# Side-chain choices for a nanobody against phosphoribosylanthranilate isomerase

How can a binder grip a surface where hydrophobic side chains lie among charges and exposed backbone? It has to cover the nonpolar parts while giving polar groups partners to replace the water they lose. This site on the target, N-(5'-phosphoribosyl)anthranilate isomerase from Halanaerobiales, poses that problem across helices, loops and strands.

Target sequence: MSSRVMIKLCGMTLKRNVDFAVESGVDALGFILAKSPRQITLAQAKELTKDLPPFINRVAVVVNPQDNELEKILASRLFDYIQFHGDESPLLIEKTPLKTIKAISINEAQDLDRLKRYKNIVDYFLFDTKIAEQIGGTGQSFDWSLLKDKAVKNNFILAGGLGPQNIELALKTLEPAAVDLNSQLESSPGIKNEVLINKTIAKIRAFEKNNH

Starting design, a 126-residue nanobody: EVQLVESGGGVVQPGGSLRLSCAASGFTSDDPHNYWYRQAAGIERELIASIRSDDRIYYVDSVKGRFTISRDNSENTMYLQMNSLRAEDTGLYYCARYDRVRSPLRPGALGYELYWGQGTLVTVSS

The predicted pose of the binder on its target:
Amino acid sequence: MSSRVMIKLCGMTLKRNVDFAVESGVDALGFILAKSPRQITLAQAKELTKDLPPFINRVAVVVNPQDNELEKILASRLFDYIQFHGDESPLLIEKTPLKTIKAISINEAQDLDRLKRYKNIVDYFLFDTKIAEQIGGTGQSFDWSLLKDKAVKNNFILAGGLGPQNIELALKTLEPAAVDLNSQLESSPGIKNEVLINKTIAKIRAFEKNNH
Amino acid sequence: EVQLVESGGGVVQPGGSLRLSCAASGFTSDDPHNYWYRQAAGIERELIASIRSDDRIYYVDSVKGRFTISRDNSENTMYLQMNSLRAEDTGLYYCARYDRVRSPLRPGALGYELYWGQGTLVTVSS
Repeated sequence: MSSRVMIKLCGMTLKRNVDFAVESGVDALGFILAKSPRQITLAQAKELTKDLPPFINRVAVVVNPQDNELEKILASRLFDYIQFHGDESPLLIEKTPLKTIKAISINEAQDLDRLKRYKNIVDYFLFDTKIAEQIGGTGQSFDWSLLKDKAVKNNFILAGGLGPQNIELALKTLEPAAVDLNSQLESSPGIKNEVLINKTIAKIRAFEKNNH
Repeated sequence: EVQLVESGGGVVQPGGSLRLSCAASGFTSDDPHNYWYRQAAGIERELIASIRSDDRIYYVDSVKGRFTISRDNSENTMYLQMNSLRAEDTGLYYCARYDRVRSPLRPGALGYELYWGQGTLVTVSS
């Protein structure tokens, strides 16, 4: 039987939303430590994670961190992964002992060339795409099957405006190992909506049943 | 008490070779990430080579093909074999190690702390 699609819910700011996400069966939680409407501090991340049950992965999301910032995150004992969402050098990522995710923004086919910088350095890629705009007919004619072909040998995380209206087609089109969910599951920035969470997860699990 | 001790530095002519060692003691983790850094006069410390816990190896371009990092886990020692040495390789060489730190209250939560050796001097001069 094929693998379950892993689910990361990113931009966690509230304990109630963390607790609900865990009860709803997400596999990972994202905590944004960089400048963002969803930014939290390490102290806040400690409070949000202190009561988590086993097996929930904790992802620190950073953008171009300084060395001392990275060292504090690593020493905090709060995270299982670091997700680099900026223009970080391969050298910075190579210094990082924790499991690493490199986000690559994909708007057109030539953006895939940036994967070469991180060959054999990162543990996982996250493709931050505009697939939601293209599925909705508002965007570009990028052939998303090119992403699927390049990622067949590597596990990848699909991100970029994923929510209840587009998740089924995105899964069918790209067949990612995991999805990253954020703004389309919110009532306002940093505030998750329980109905949108339930609806999106239910569609992911239904997709797995119908295709496995 | 955790400790990293470098050895093997010295004076060598251009084109020569040196082998640096970094002996680690007091560490209990079997998940080490090991690094060699170099500091030339007036310059900040720079990473030059690494070997991760899964044996992935990295070199910066300036040493690639000339330097070889290796590790002997049974002796808890890391090495840097430096060949074809150049004047610009002169500097203080530090070993460093990220080592895993566990929380007794959260057994699945892992952190890393960075430890440094005191450095060993390499001088390449005619």

All structures and binding outcomes here are computed, not measured. Residues are numbered sequentially along each chain, without an antibody numbering scheme.

In the starting model, the binder's CDR1 loop meets target K95 and P97, CDR2 reaches target residues including E94, I121 and D123, and CDR3 lies against target L74, R77, P97 and L98. Each variant is made from the best design so far and compared with it.

## R106L and L114I

Is binding lost with R106L and L114I?

Prediction: Yes, binding declines sharply. In the starting design, CDR3 residue R106 sits near the like charge of target R58, and binder L114 grazes target E71. Leucine might be expected to relieve repulsion, but the variant has no reliable modelled pose, so contacts cannot explain the loss. Neither substitution is kept.

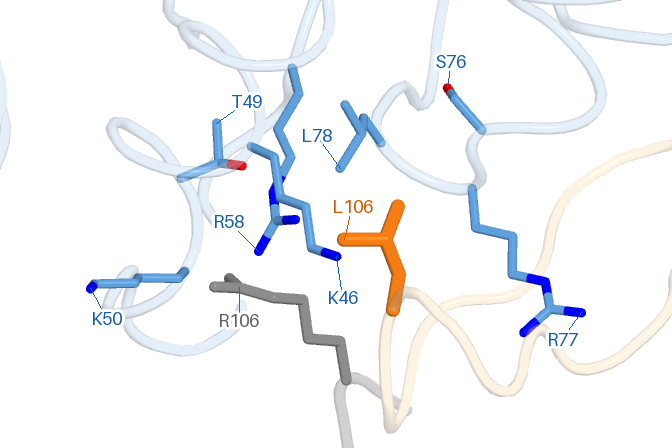
R106L is overlaid on the earlier pose near target R58 and R77, with the old side chain gray, the new one orange and target residues blue. Each close-up shows one of several predicted models, with close polar atoms joined by dashes; the description keeps to bonds found in a majority of the models.

## H33M and R52Y

Do H33M and R52Y render the binder less effective at binding the target?

Prediction: Yes, far less effective. Binder H33 in CDR1 rests on target P97 and hydrogen-bonds to its backbone, while R52 in CDR2 bonds to the backbone of target T96. The variant cannot be placed with confidence. Losing these bonds is a plausible cause, though the two effects cannot be separated.

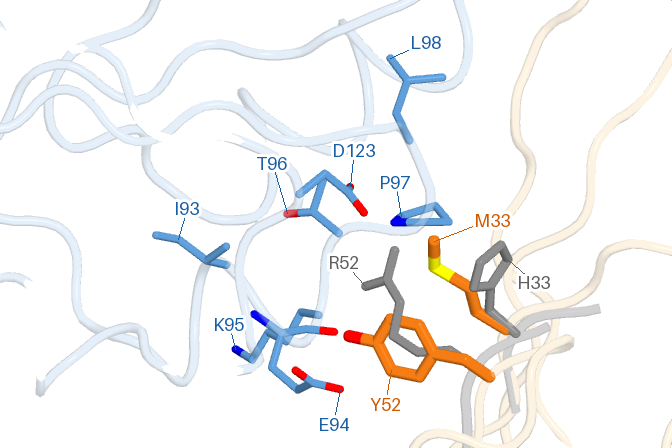
H33M and R52Y are overlaid on the earlier pose beside target E94, T96 and P97.

## Y98M and L114A

Is the effect of Y98M and L114A on affinity positive, negative, or null?

Prediction: Strongly negative. Binder Y98 in CDR3 lies against target L74 and P97, whereas binder L114 only brushes target E71. Flexible methionine may be a poor replacement for a flat ring, but with a second substitution and no dependable pose, that remains a guess.

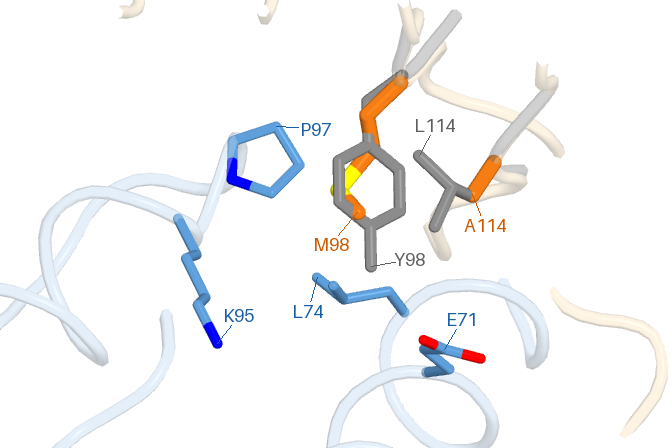
Y98M and L114A are overlaid on the earlier pose with target E71, L74 and P97.

## R106T and G111E

What is the verdict on R106T with G111E: a help, a hindrance, or neither for binding?

Prediction: A major hindrance. Threonine removes the binder's positive charge near target R58. Glutamate adds bulk and negative charge where binder G111 lightly touches target L74 and R77. Either could disturb CDR3, but no trustworthy pose shows how.

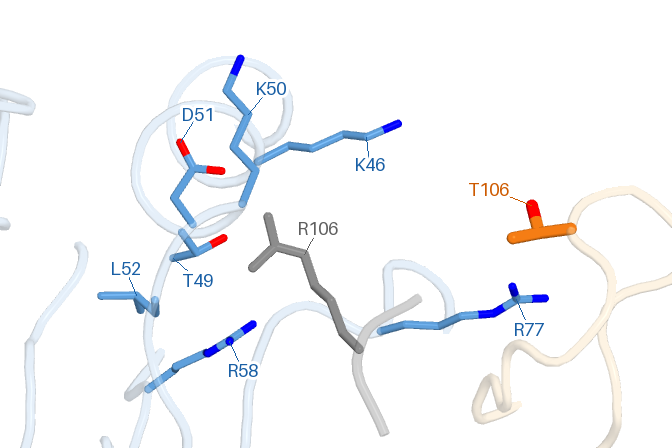
R106T is overlaid on the earlier pose near target K50, R58 and R77.

## V101D and R106W

True or false: compared with the best design so far, V101D with R106W changes binding very little.

Prediction: False; binding deteriorates greatly. Binder V101 leans on target R77, so aspartate might seem to offer a salt bridge, while tryptophan removes the like charge near target R58. Yet no convincing complex emerges. Leucine, threonine and tryptophan at binder position 106 all accompany large losses, suggesting that arginine is useful there, although it is never replaced alone.

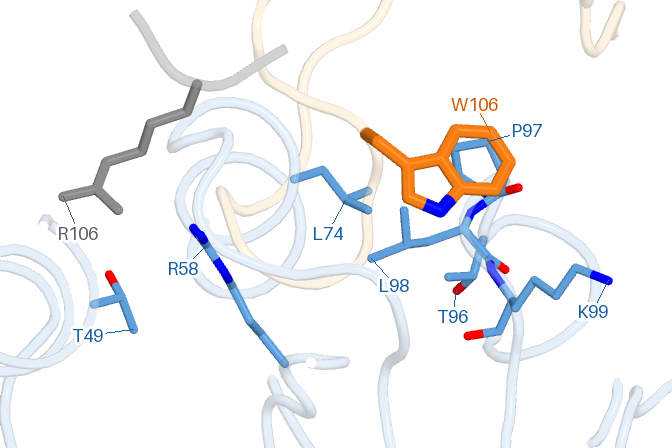
R106W is overlaid on the earlier pose among target residues including R58, L74 and L98.

## Y98F and Y112L

Is the variant with Y98F and Y112L expected to keep, gain or lose binding?

Prediction: Likely to lose much of it. Both binder tyrosines contact target P97. Y112 also touches target L98 and makes a backbone-to-backbone hydrogen bond with target L74. Removing one hydroxyl and one aromatic ring may unsettle this cluster, but the variant's placement is too uncertain to tell. The starting design remains the best so far.

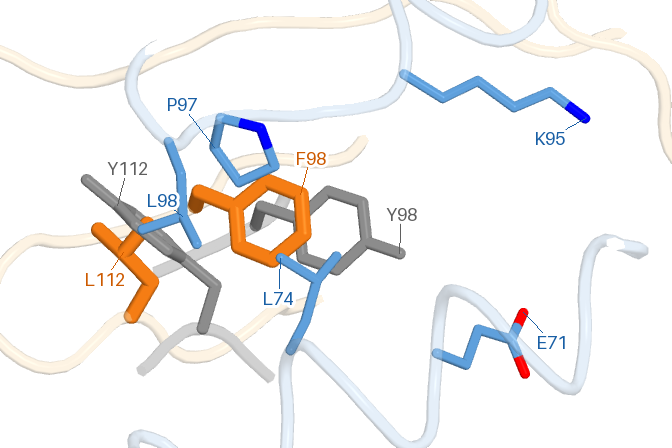
Y98F and Y112L are shown with target L74, P97 and L98.

## P32Y and S103N

Is binding lost with P32Y and S103N?

Prediction: No, it is gained, by a wide margin. In CDR3, S103 only skims target R77, whereas N103 hydrogen-bonds to its backbone, probably because the amide reaches farther than a hydroxyl. Position 32 in CDR1 has no lasting target contact as proline or tyrosine, though it could affect loop shape, so credit belongs to the pair.

Elsewhere, binder L47 and S50 gain packing against target E94, and binder R52 forms a salt bridge with it. Binder V101 loses its contact with target R77, and binder Y112 its bond to target L74. Both substitutions are carried forward.

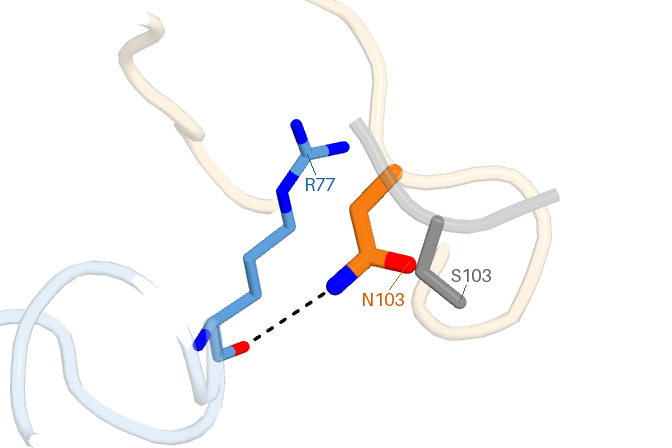
S103N is shown beside target R77.

## N103A

Does N103A render the binder less effective at binding the target?

Prediction: Yes, much less effective. Alanine's methyl group cannot hydrogen-bond to the backbone of target R77 and finds no other stable contact. The binder shifts, and its R106 loses a salt bridge with target D80. This single substitution supports the idea that asparagine anchors CDR3, and N103 stays.

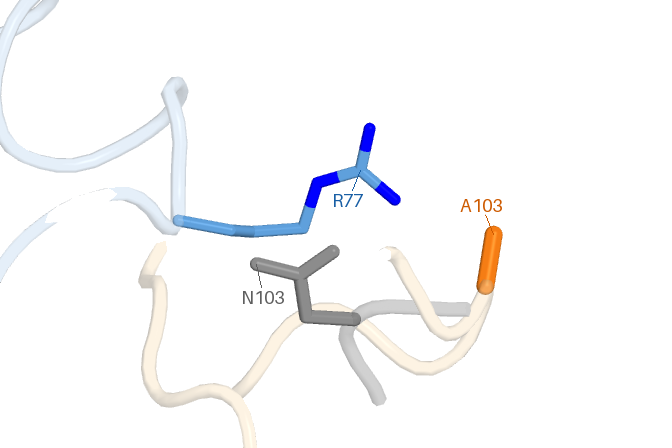
N103A is shown near target R77, with the previous binder overlaid on the new pose.

## Y58V

Is the effect of Y58V on affinity positive, negative, or null?

Prediction: Strongly negative. Binder Y58 in CDR2 spans target P90, L91, E94 and I121, while valine reaches only E94. Binder R56 also loses its contact with target N120 and its salt bridge with target D123, and binder L47 parts from target E94.

New packing of binder V60 on target L91 and binder L110 on target L98 apparently cannot compensate. The broad ring seems to fill this patch and support its neighbours, and Y58 stays.

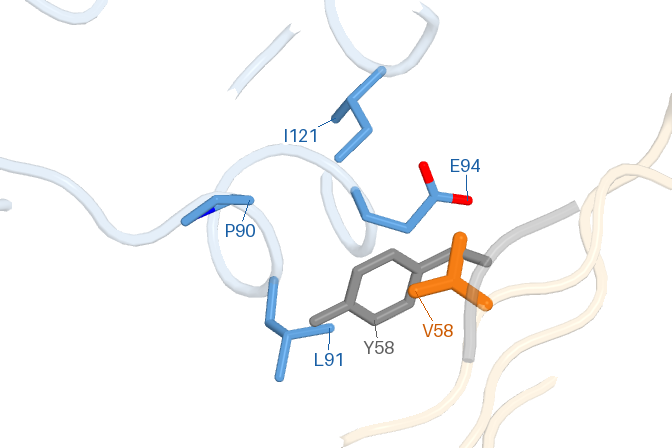
Y58V is shown with target P90, L91, E94 and I121.

## H33F

Is H33F a help, a hindrance, or neither for binding the target?

Prediction: A serious hindrance. Histidine both lies against target P97 and bonds to its backbone. Phenylalanine, which lacks ring nitrogens, keeps neither contact and merely grazes target E94.

The pose moves: binder R52 replaces binder R56 in bonding to the backbone of target I121, while binder S50 and Y98 lose packing on target E94 and L74, respectively. The position appears to need a ring that can hydrogen-bond, and H33 stays.

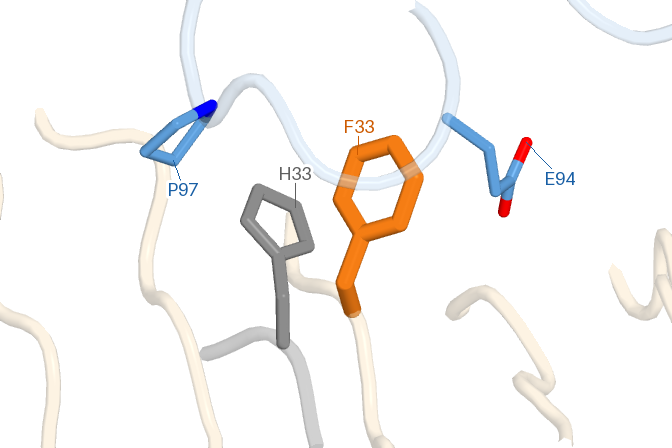
H33F is shown with target E94 and P97.

## G111A

True or false: compared with the best design so far, G111A changes binding very little.

Prediction: False; binding improves. In this background, binder G111 has no persistent target contact, whereas alanine rests against target R77. Binder Y98 loses contact with target L74, but the added packing, and perhaps a stiffer CDR3, seem to outweigh that. Glutamate here accompanied a loss in a different background, so small size may matter. G111A is carried forward.

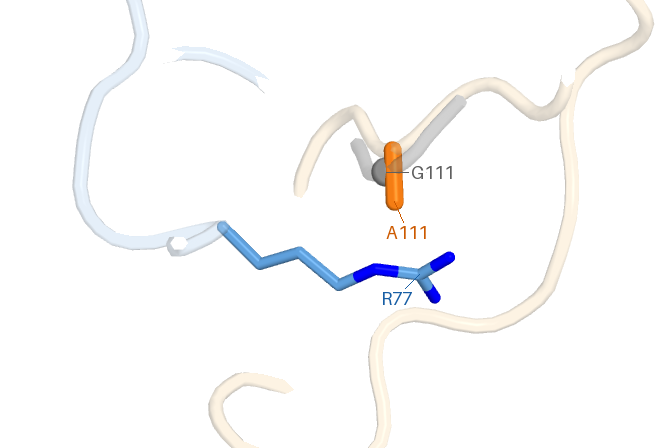
G111A is shown beside target R77.

## R56H and Y98F

Should the variant with R56H and Y98F keep, gain or lose binding?

Prediction: Likely to lose a great deal. Binder R56 in CDR2 lies along target N120, bonds to the backbones of target I121 and V122, and pairs with target D123. Histidine is shorter and mostly neutral, so it probably cannot do all this. However, the variant has no reliable pose, and Y98F, beside target P97, also appears in an earlier losing pair. Either substitution could be responsible, and neither is kept.

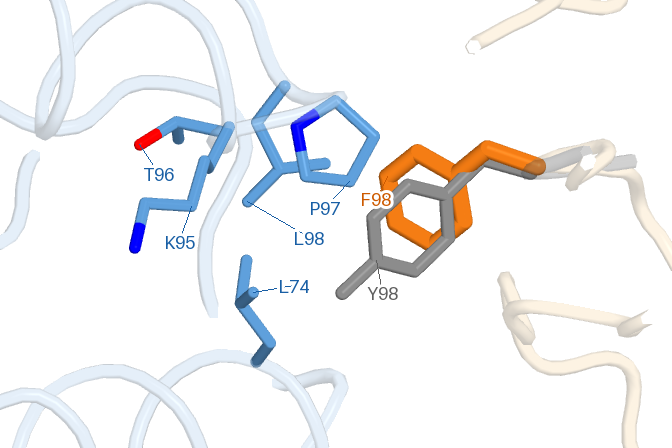
Y98F is overlaid on the earlier pose near target L74, K95 and P97.

## R102P

Is binding lost with R102P?

Prediction: No, it is roughly preserved. Binder R102 in CDR3 only brushes target R77, and proline makes no sustained contact. Binder Y112 loses its packing on target L98 at little apparent cost. The loop seems to tolerate proline here, but without a clear gain the substitution is not kept.

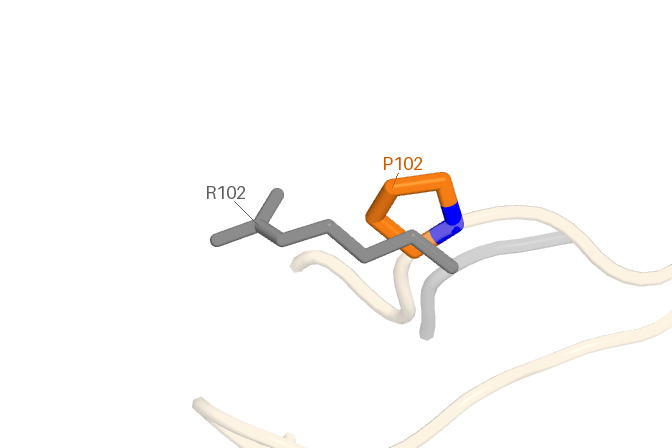
R102P is shown with no target residue near enough to draw.

## D55G

Does D55G render the binder less effective at binding the target?

Prediction: No; about equally effective. Neither aspartate nor glycine at this CDR2 position steadily engages the target, which probably explains the tolerance, even next to the heavily involved binder R56. The best design so far retains D55.

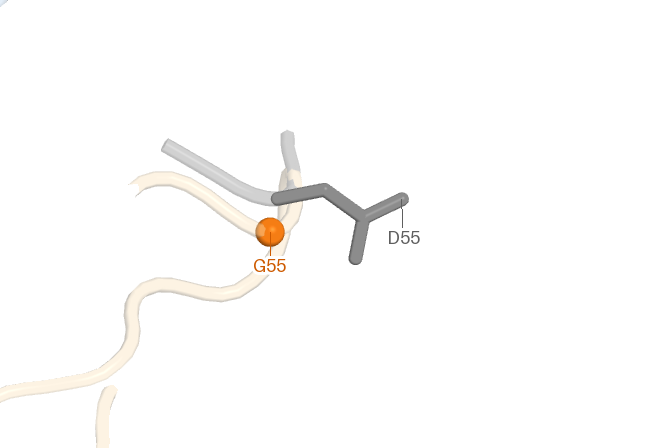
D55G is shown with no target residue within drawing range.

## R52K

Is the effect of R52K on affinity positive, negative, or null?

Prediction: Essentially null. Lysine preserves the binder's hydrogen bonds to the backbones of target E94 and T96, along with its packing on E94. The salt bridge with E94 disappears, suggesting that reaching the backbone matters more than that ion pair. R52 is retained.

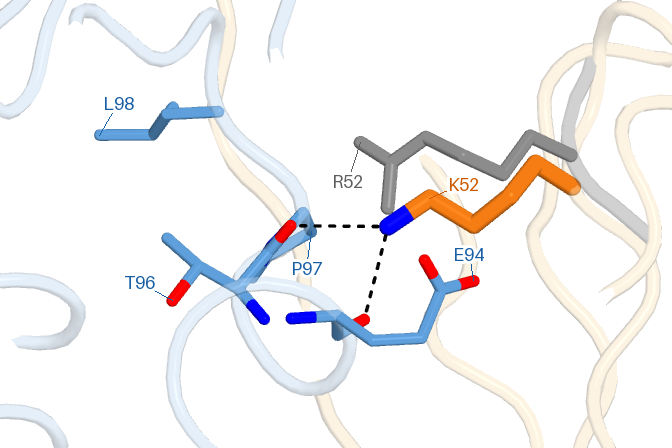
R52K is shown with target E94, T96, P97 and L98.

## Y35H and A111Q

What is the verdict on Y35H with A111Q: a help, a hindrance, or neither for binding?

Prediction: A large hindrance. Binder position 35 only skims target E94 and K95, whether tyrosine or histidine. At binder position 111, alanine's packing on target R77 becomes a glancing touch with glutamine. Binder H33 loses its bond to the backbone of target P97, and binder R52 its bonds to those of target E94 and T96. The larger glutamine may displace the binder, but Y35H could also contribute. Neither is kept.

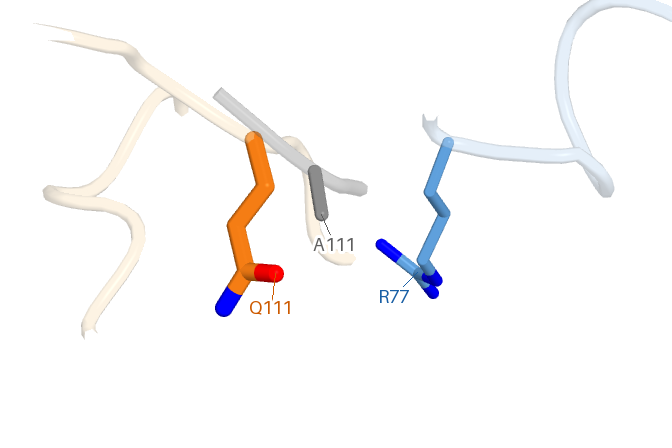
A111Q is shown beside target R77.

## What this target wants from a binder

The best design overall carries P32Y, S103N and G111A. It has a confidently modelled interface and is predicted to bind far better than the start.

Final sequence: EVQLVESGGGVVQPGGSLRLSCAASGFTSDDYHNYWYRQAAGIERELIASIRSDDRIYYVDSVKGRFTISRDNSENTMYLQMNSLRAEDTGLYYCARYDRVRNPLRPGALAYELYWGQGTLVTVSS

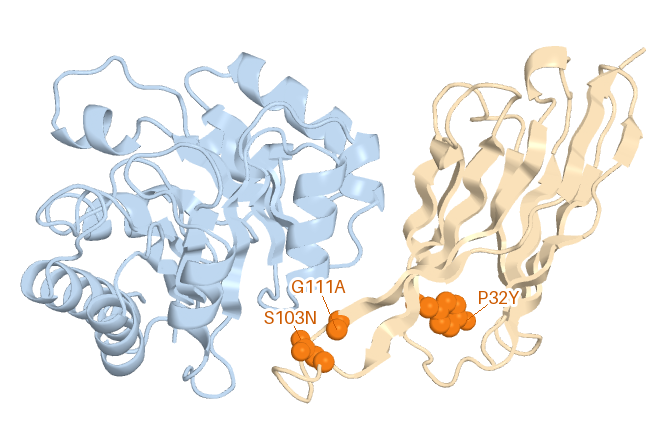
The final complex shows the target in pale blue and the binder in pale orange, with side chains that differ from the start as orange spheres.

The predictions favor side chains that hydrogen-bond to the target's exposed backbone: histidine at binder position 33 for target P97, asparagine at 103 for target R77, and arginine or lysine at 52 for target E94 and T96. They also favor packing groups of suitable size, with a broad tyrosine at binder position 58 across target L91, E94 and I121, and a small alanine at 111 against target R77.

With less certainty, because the evidence comes from paired substitutions, they favor keeping binder Y98 and Y112 around target P97, binder R56 opposite target D123, and binder R106 opposite target D80, despite the nearby target R58. Binder positions 55 and 102 tolerate the replacements tried.

The changes to avoid, on these predictions, are removing a backbone-binding polar group, shrinking the ring at binder position 58 and, more tentatively, placing a long polar side chain at binder position 111.